# Tuning a minibinder against a UBP-type domain

The target surface covered by this binder runs from an extended loop near the N terminus, across strands and loops rich in aromatic side chains, to a C-terminal helix. It belongs to a UBP-type domain-containing protein from Astrocoeniina. All structures and outcomes here are computed, not measured, and real binding may differ.

Target: MATGGLDAAGFVAVEPKRDCPHVQSLTSVSSLQVDLSKPCGTCSNVGENWLCLVCSSVFCSRYVNCHMVDHNSESGHPVVLSFSDVSVWCYGCDSYVASPLLQPIIKAAQLSKFGK

Starting binder, 87 residues: QPHHLHAGISEEEMEKYYDDVLAKHGGKLTKDQLSAAVAKLEEKYGFSVFLFLFQQNAEYNIDEEGKVDREDVQRLIDAFYDAPKKP

A model of the two together, with the target as the first chain:
Amino acid sequence: MATGGLDAAGFVAVEPKRDCPHVQSLTSVSSLQVDLSKPCGTCSNVGENWLCLVCSSVFCSRYVNCHMVDHNSESGHPVVLSFSDVSVWCYGCDSYVASPLLQPIIKAAQLSKFGK
Amino acid sequence: QPHHLHAGISEEEMEKYYDDVLAKHGGKLTKDQLSAAVAKLEEKYGFSVFLFLFQQNAEYNIDEEGKVDREDVQRLIDAFYDAPKKP
């Protein structure tokens, strides 16, 4: 959806970006350690946390204390995975992203979250 | 406050919808039945990242019989209505 408009719920009704160059630059996704029970590394929040796909750091969302936003600003690490719905966001593209390259980490996150 | 950020589908509406769908199929959904259920929501509310991710995670929970059950669907609904919109 090119316009980026909001639907009735305030969601942007778009497909995820499928050609994100920052995902293509990730070097060790299949070897990342994934534990979706980890608290935010700064404020110990549990729940609305994200995993940095560059360095494995865990930080809370902008809806808690913004520590993943801070991590992006300080490190430049652009791609993060949600503990809540296993979505992947790219700060550099300002978009949710999807890629076959993410399948190993998505599977690892789903295993950590659901135990299957 | 921003429950409306879930494609205009309230948690209660989502729960009622899937309760009805599960009941029609004997309490479990195959991959095809899940896809059809999601497509019907997309017809009413439009495509969204929310519904895309819901389907992706529901498909991961398909059991050895090729089906996702009521408990798994409810767990996903609970998790997704607390999901952040952006990091």

Each mutant is built on, and compared with, the incumbent, meaning the best design so far.

## The binder's tail and helices 4 and 5

Mutant 1. What follows from K to P at position 86, in the binder's C-terminal tail?

Prediction: It comes out behind. K86 rests against target R62 and W89, whereas the proline mutant cannot be placed reliably. Lost side-chain contact or a stiffer tail may be responsible in this background.

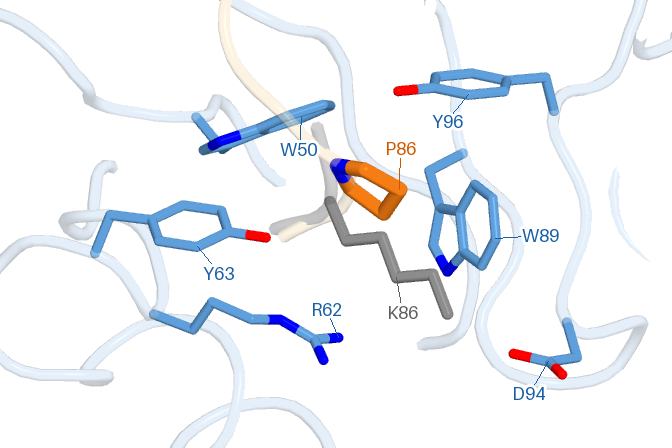
K to P at position 86, with the old side chain gray, the new one orange, and target residues, including R62 and W89, blue. Throughout, dashed lines are the polar contacts of just the one model drawn; the discussion ignores those that don't recur across predictions.

Mutant 2. How does P to Y at position 87, the tail's tip, fare?

Prediction: Predicted binding is reduced. P87 nestles among target W50, V80, W89 and Y91, with a backbone hydrogen bond to target R62. Tyrosine leaves the pose uncertain, perhaps because it is too large for this pocket.

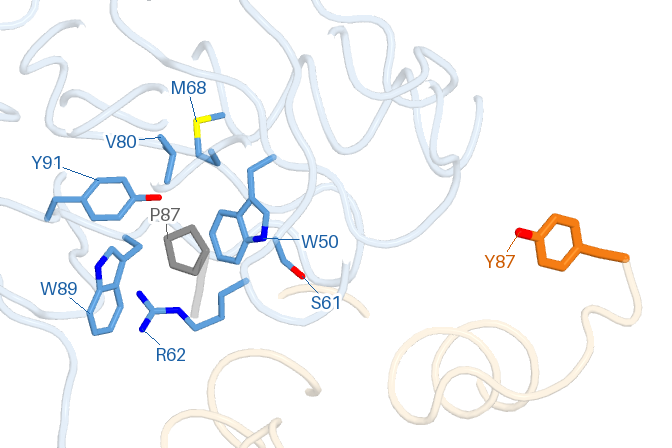
P to Y at position 87, overlaid on the earlier pose, near target W50, W89 and Y91.

Mutant 3. What about combining Y to F at position 60, L to V at position 76 and K to P at position 86?

Prediction: The combination is expected to reduce affinity. Binder Y60 in helix 4 and L76 in helix 5 originally touch target F114, but no dependable arrangement emerges afterward. The proline alone could account for the setback.

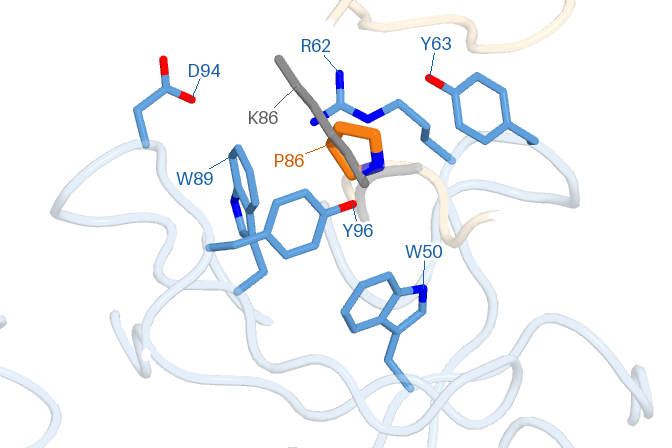
K to P at position 86, beside target R62, Y63 and W89.

Mutant 4. What does Y to L at position 60 do?

Prediction: It is predicted to destabilize the complex, so the starting design remains the incumbent. Y60 lies against target Q110, L111, F114 and K116 and hydrogen-bonds to the L111 backbone. With leucine the placement is doubtful, suggesting that this patch prefers a broad, flat ring.

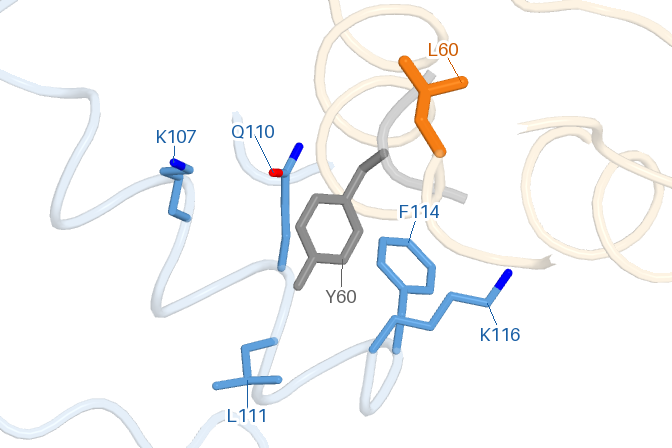
Y to L at position 60, overlaid on the earlier pose, near target Q110, L111 and F114.

## The loop before helix 4

Mutant 5. How does F to P at position 47 compare?

Prediction: It comes out ahead and becomes the incumbent. F47 leans on target V14 and E15, while proline only grazes them and A13. Lighter contact does not explain the gain, though proline may help set the loop's shape.

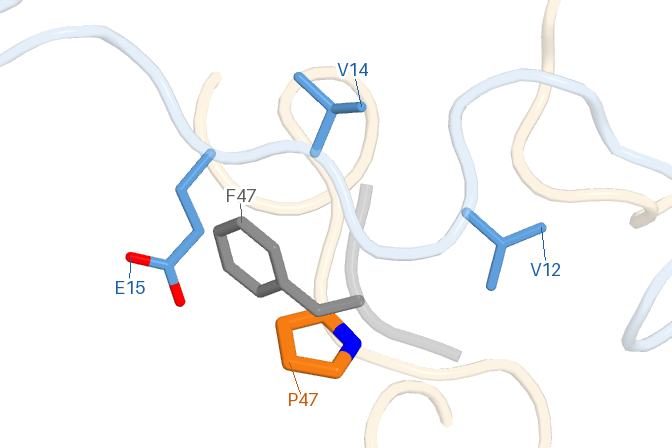
F to P at position 47, beside target V12, V14 and E15.

## Around target D85 and F114

Mutant 6. What happens with N to L at position 61, F to L at position 80 and K to P at position 86?

Prediction: Predicted binding is improved, and all three are carried forward. In helix 4, L61 trades asparagine's side-chain hydrogen bond to target K116 for packing against F114 and K116, keeping the backbone bond. In helix 5, L80 still meets target D85, while P86 only brushes target R62, Y63 and Y96. Binder Q56 gains a backbone hydrogen bond to target Q110. No single mutation can take the credit, but the previously unfavorable proline is accommodated here.

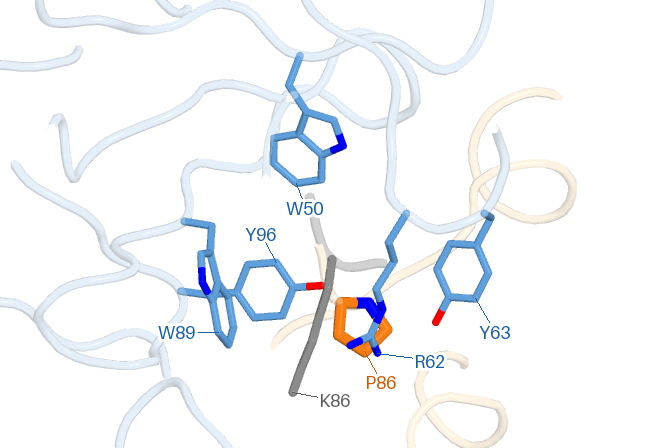
K to P at position 86, among target R62, W89 and Y96.

Mutant 7. What is the effect of L to I at position 53, in helix 4?

Prediction: Modelled binding is essentially unchanged, and leucine stays. Isoleucine keeps the contact with target S87 and also reaches D85. Either branched shape seems to fit.

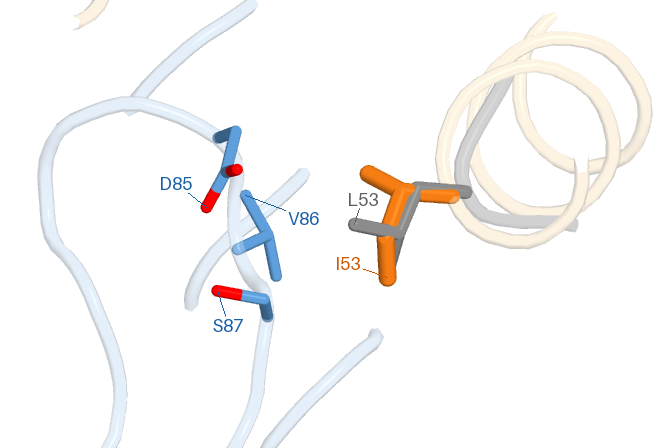
L to I at position 53, facing target D85, V86 and S87.

Mutant 8. And L to F at position 76?

Prediction: It falls far behind and is dropped. L76 sits against target F114, and the mutant has no trustworthy pose. The larger ring may crowd either the target or the binder's own helices.

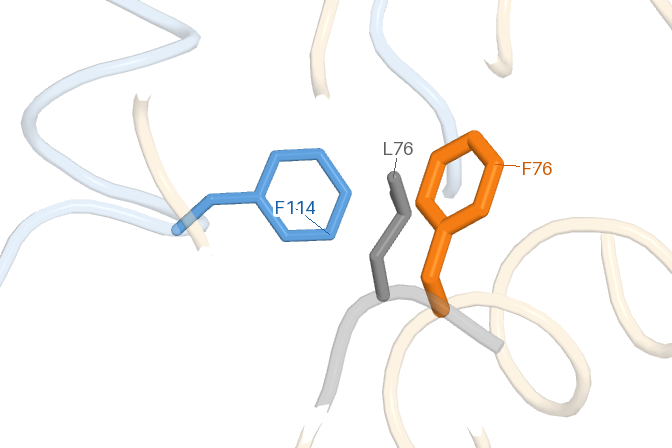
L to F at position 76, next to target F114.

## The tail and the target's C-terminal end

Mutant 9. What comes of K to G at position 85, in the tail?

Prediction: Glycine is expected to enhance affinity and joins the incumbent. The salt bridge to target D85 disappears, leaving faint contact with target W50, Y63 and Y96. However, binder P84 gains a backbone hydrogen bond to Y63, and binder P86 settles against target W89 and Y96. Glycine's backbone freedom probably helps the flanking prolines fit.

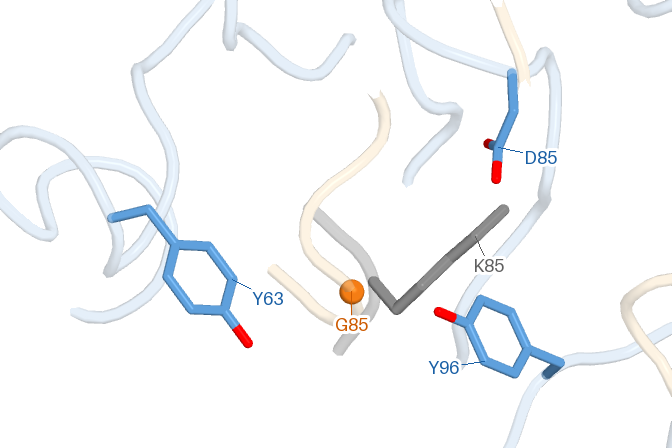
K to G at position 85, near target Y63, D85 and Y96.

Mutant 10. How does R to D at position 75, in helix 5, perform?

Prediction: It finishes about level, so arginine stays. R75 touches target F114 and hydrogen-bonds to its backbone, whereas aspartate makes no lasting contact. Those interactions apparently contribute little overall.

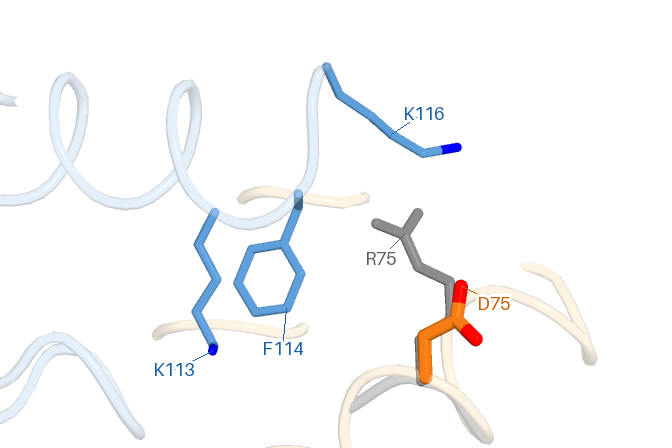
R to D at position 75, near target K113, F114 and K116.

Mutant 11. What about Y to W at position 60?

Prediction: Expected affinity hardly moves, and the incumbent stands. Tryptophan still covers target Q110, L111 and F114, but tyrosine's hydrogen bonds vanish, and neither it nor binder L61 packs against target K116. Aromatic coverage may matter more than those bonds.

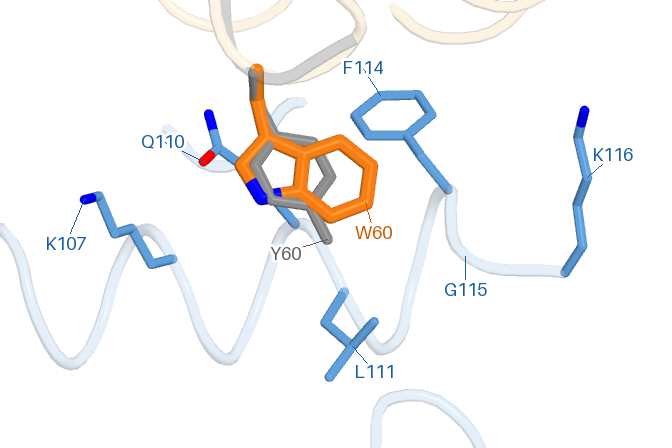
Y to W at position 60, with target Q110, L111, F114 and K116.

Mutant 12. What does G to S at position 85 do?

Prediction: Predicted binding is reduced, so glycine is kept. Serine likewise only skims the target. Binder A83 gains contact with target S84, but binder P84 loses its bond to target Y63, and P87 loses touch with target V80. Even a small side chain seems to shift the tail.

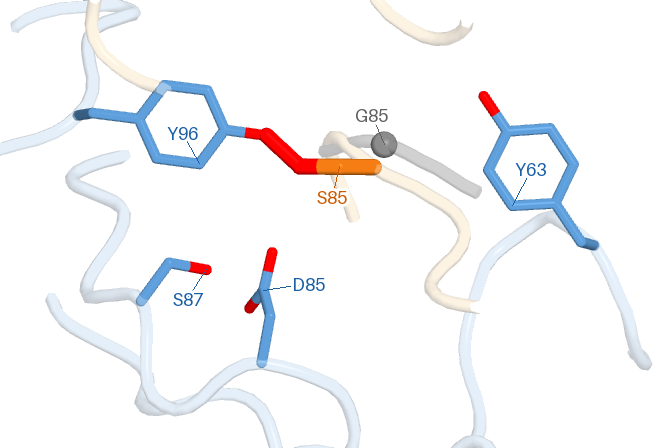
G to S at position 85, near target Y63, D85, S87 and Y96.

Mutant 13. How do R to L at position 75, L to V at position 76 and P to V at position 84 fare together?

Prediction: They are predicted to stabilize the complex and enter the incumbent. L75 meets target F114 without arginine's hydrogen bond, and V76 gives up leucine's marginal contact there. V84 stays against target Y63 but loses the hydrogen bond to it and the contact with target E48. These losses do not explain the improvement, and no mutation is isolated.

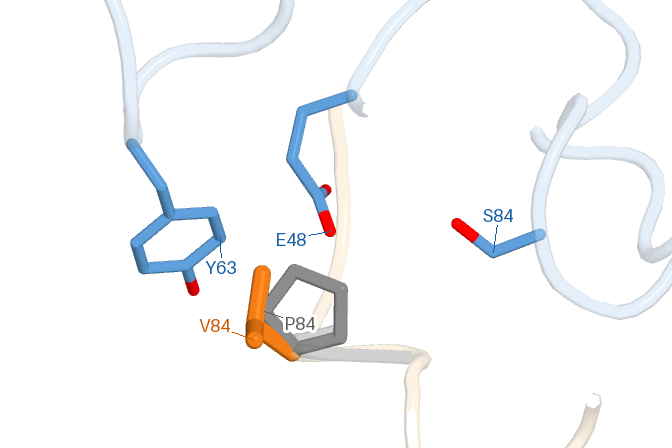
P to V at position 84, beside target E48, Y63 and S84.

## Helix 4 and its surroundings

Mutant 14. What does Y to F at position 60 do alone?

Prediction: Computed binding is about the same, and tyrosine remains. Phenylalanine preserves the packing against target Q110, L111, F114 and K116 without the hydrogen bonds to the target backbone. The hydroxyl appears dispensable.

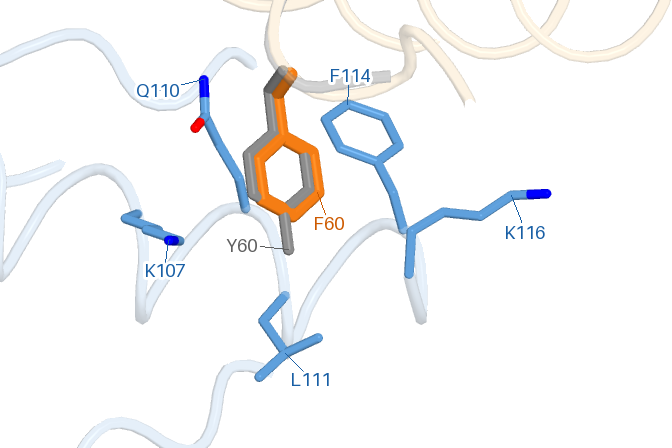
Y to F at position 60, facing target Q110, L111, F114 and K116.

Mutant 15. What follows from K to A at position 24, N to Y at position 57 and Y to F at position 60?

Prediction: The set is expected to reduce affinity sharply and is not kept. Position 24, in helix 2, has no persistent target contact either way, and F60 retains its packing and adds target K107. N57 hydrogen-bonds to target Q110 and the D85 backbone. Y57 bonds to the target's D85 and V86 backbones and packs more widely, but loses the Q110 bond. Since F60 alone is neutral, bulk at 57 is the likeliest cause, though unproven.

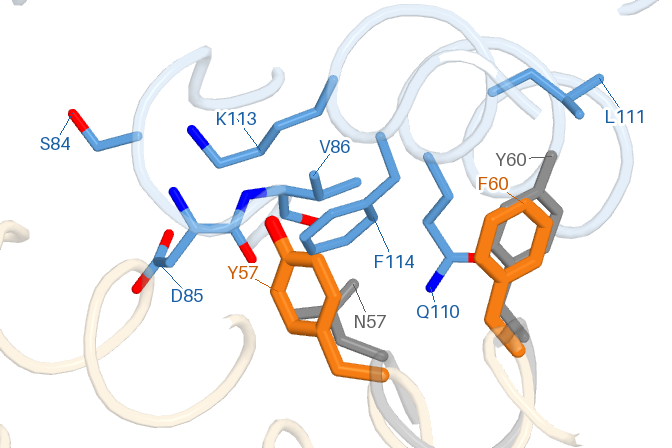
Y to F at position 60 and N to Y at position 57, with target D85, V86, Q110 and F114.

Mutant 16. What about L to H at position 53, N to Y at position 57 and L to Y at position 75?

Prediction: This mutant comes out far behind, leaving the incumbent in place. Beforehand, L53 touches target S87, and N57 and L75 touch target F114. Afterward, no reliable pose is found. Y57 is again suspect, but either companion could contribute.

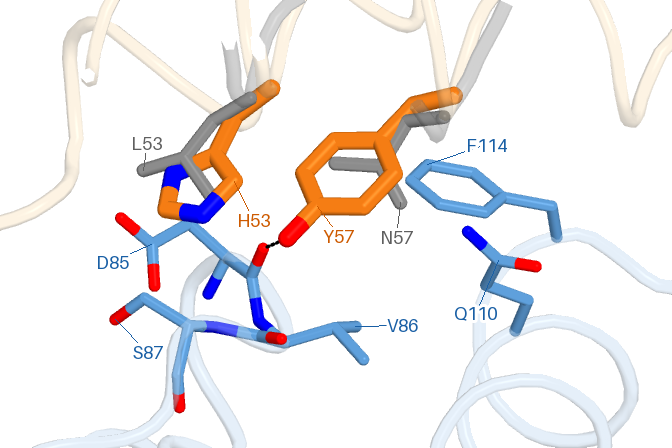
N to Y at position 57 and L to H at position 53, near target D85, S87 and Q110.

## The whole interface

Mutant 13 is the best overall, far ahead of the start in the prediction. It carries P47, L61, L75, V76, L80, V84, G85 and P86.

Final binder: QPHHLHAGISEEEMEKYYDDVLAKHGGKLTKDQLSAAVAKLEEKYGPSVFLFLFQQNAEYLIDEEGKVDREDVQLVIDALYDAVGPP

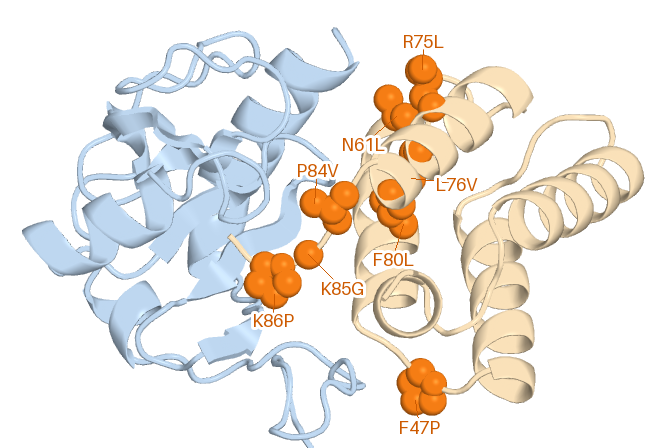
The final complex, with the target pale blue, the binder pale orange, and side chains that differ from the start as orange spheres.

Against the target's C-terminal helix, the predictions favor an aromatic ring at binder position 60, with or without hydrogen bonds. They also favor keeping the compact, polar N57, which bridges target D85 and Q110. Leucines at 61 and 75 flank target F114, though their support comes only from combinations, and position 53 accepts leucine or isoleucine.

In the binder's loops, the predictions favor proline at 47, glycine at 85, and proline at 87 in the target's aromatic pocket. They argue against leucine at 60, lysine or serine at 85, and large rings at 76, 87 and probably 57.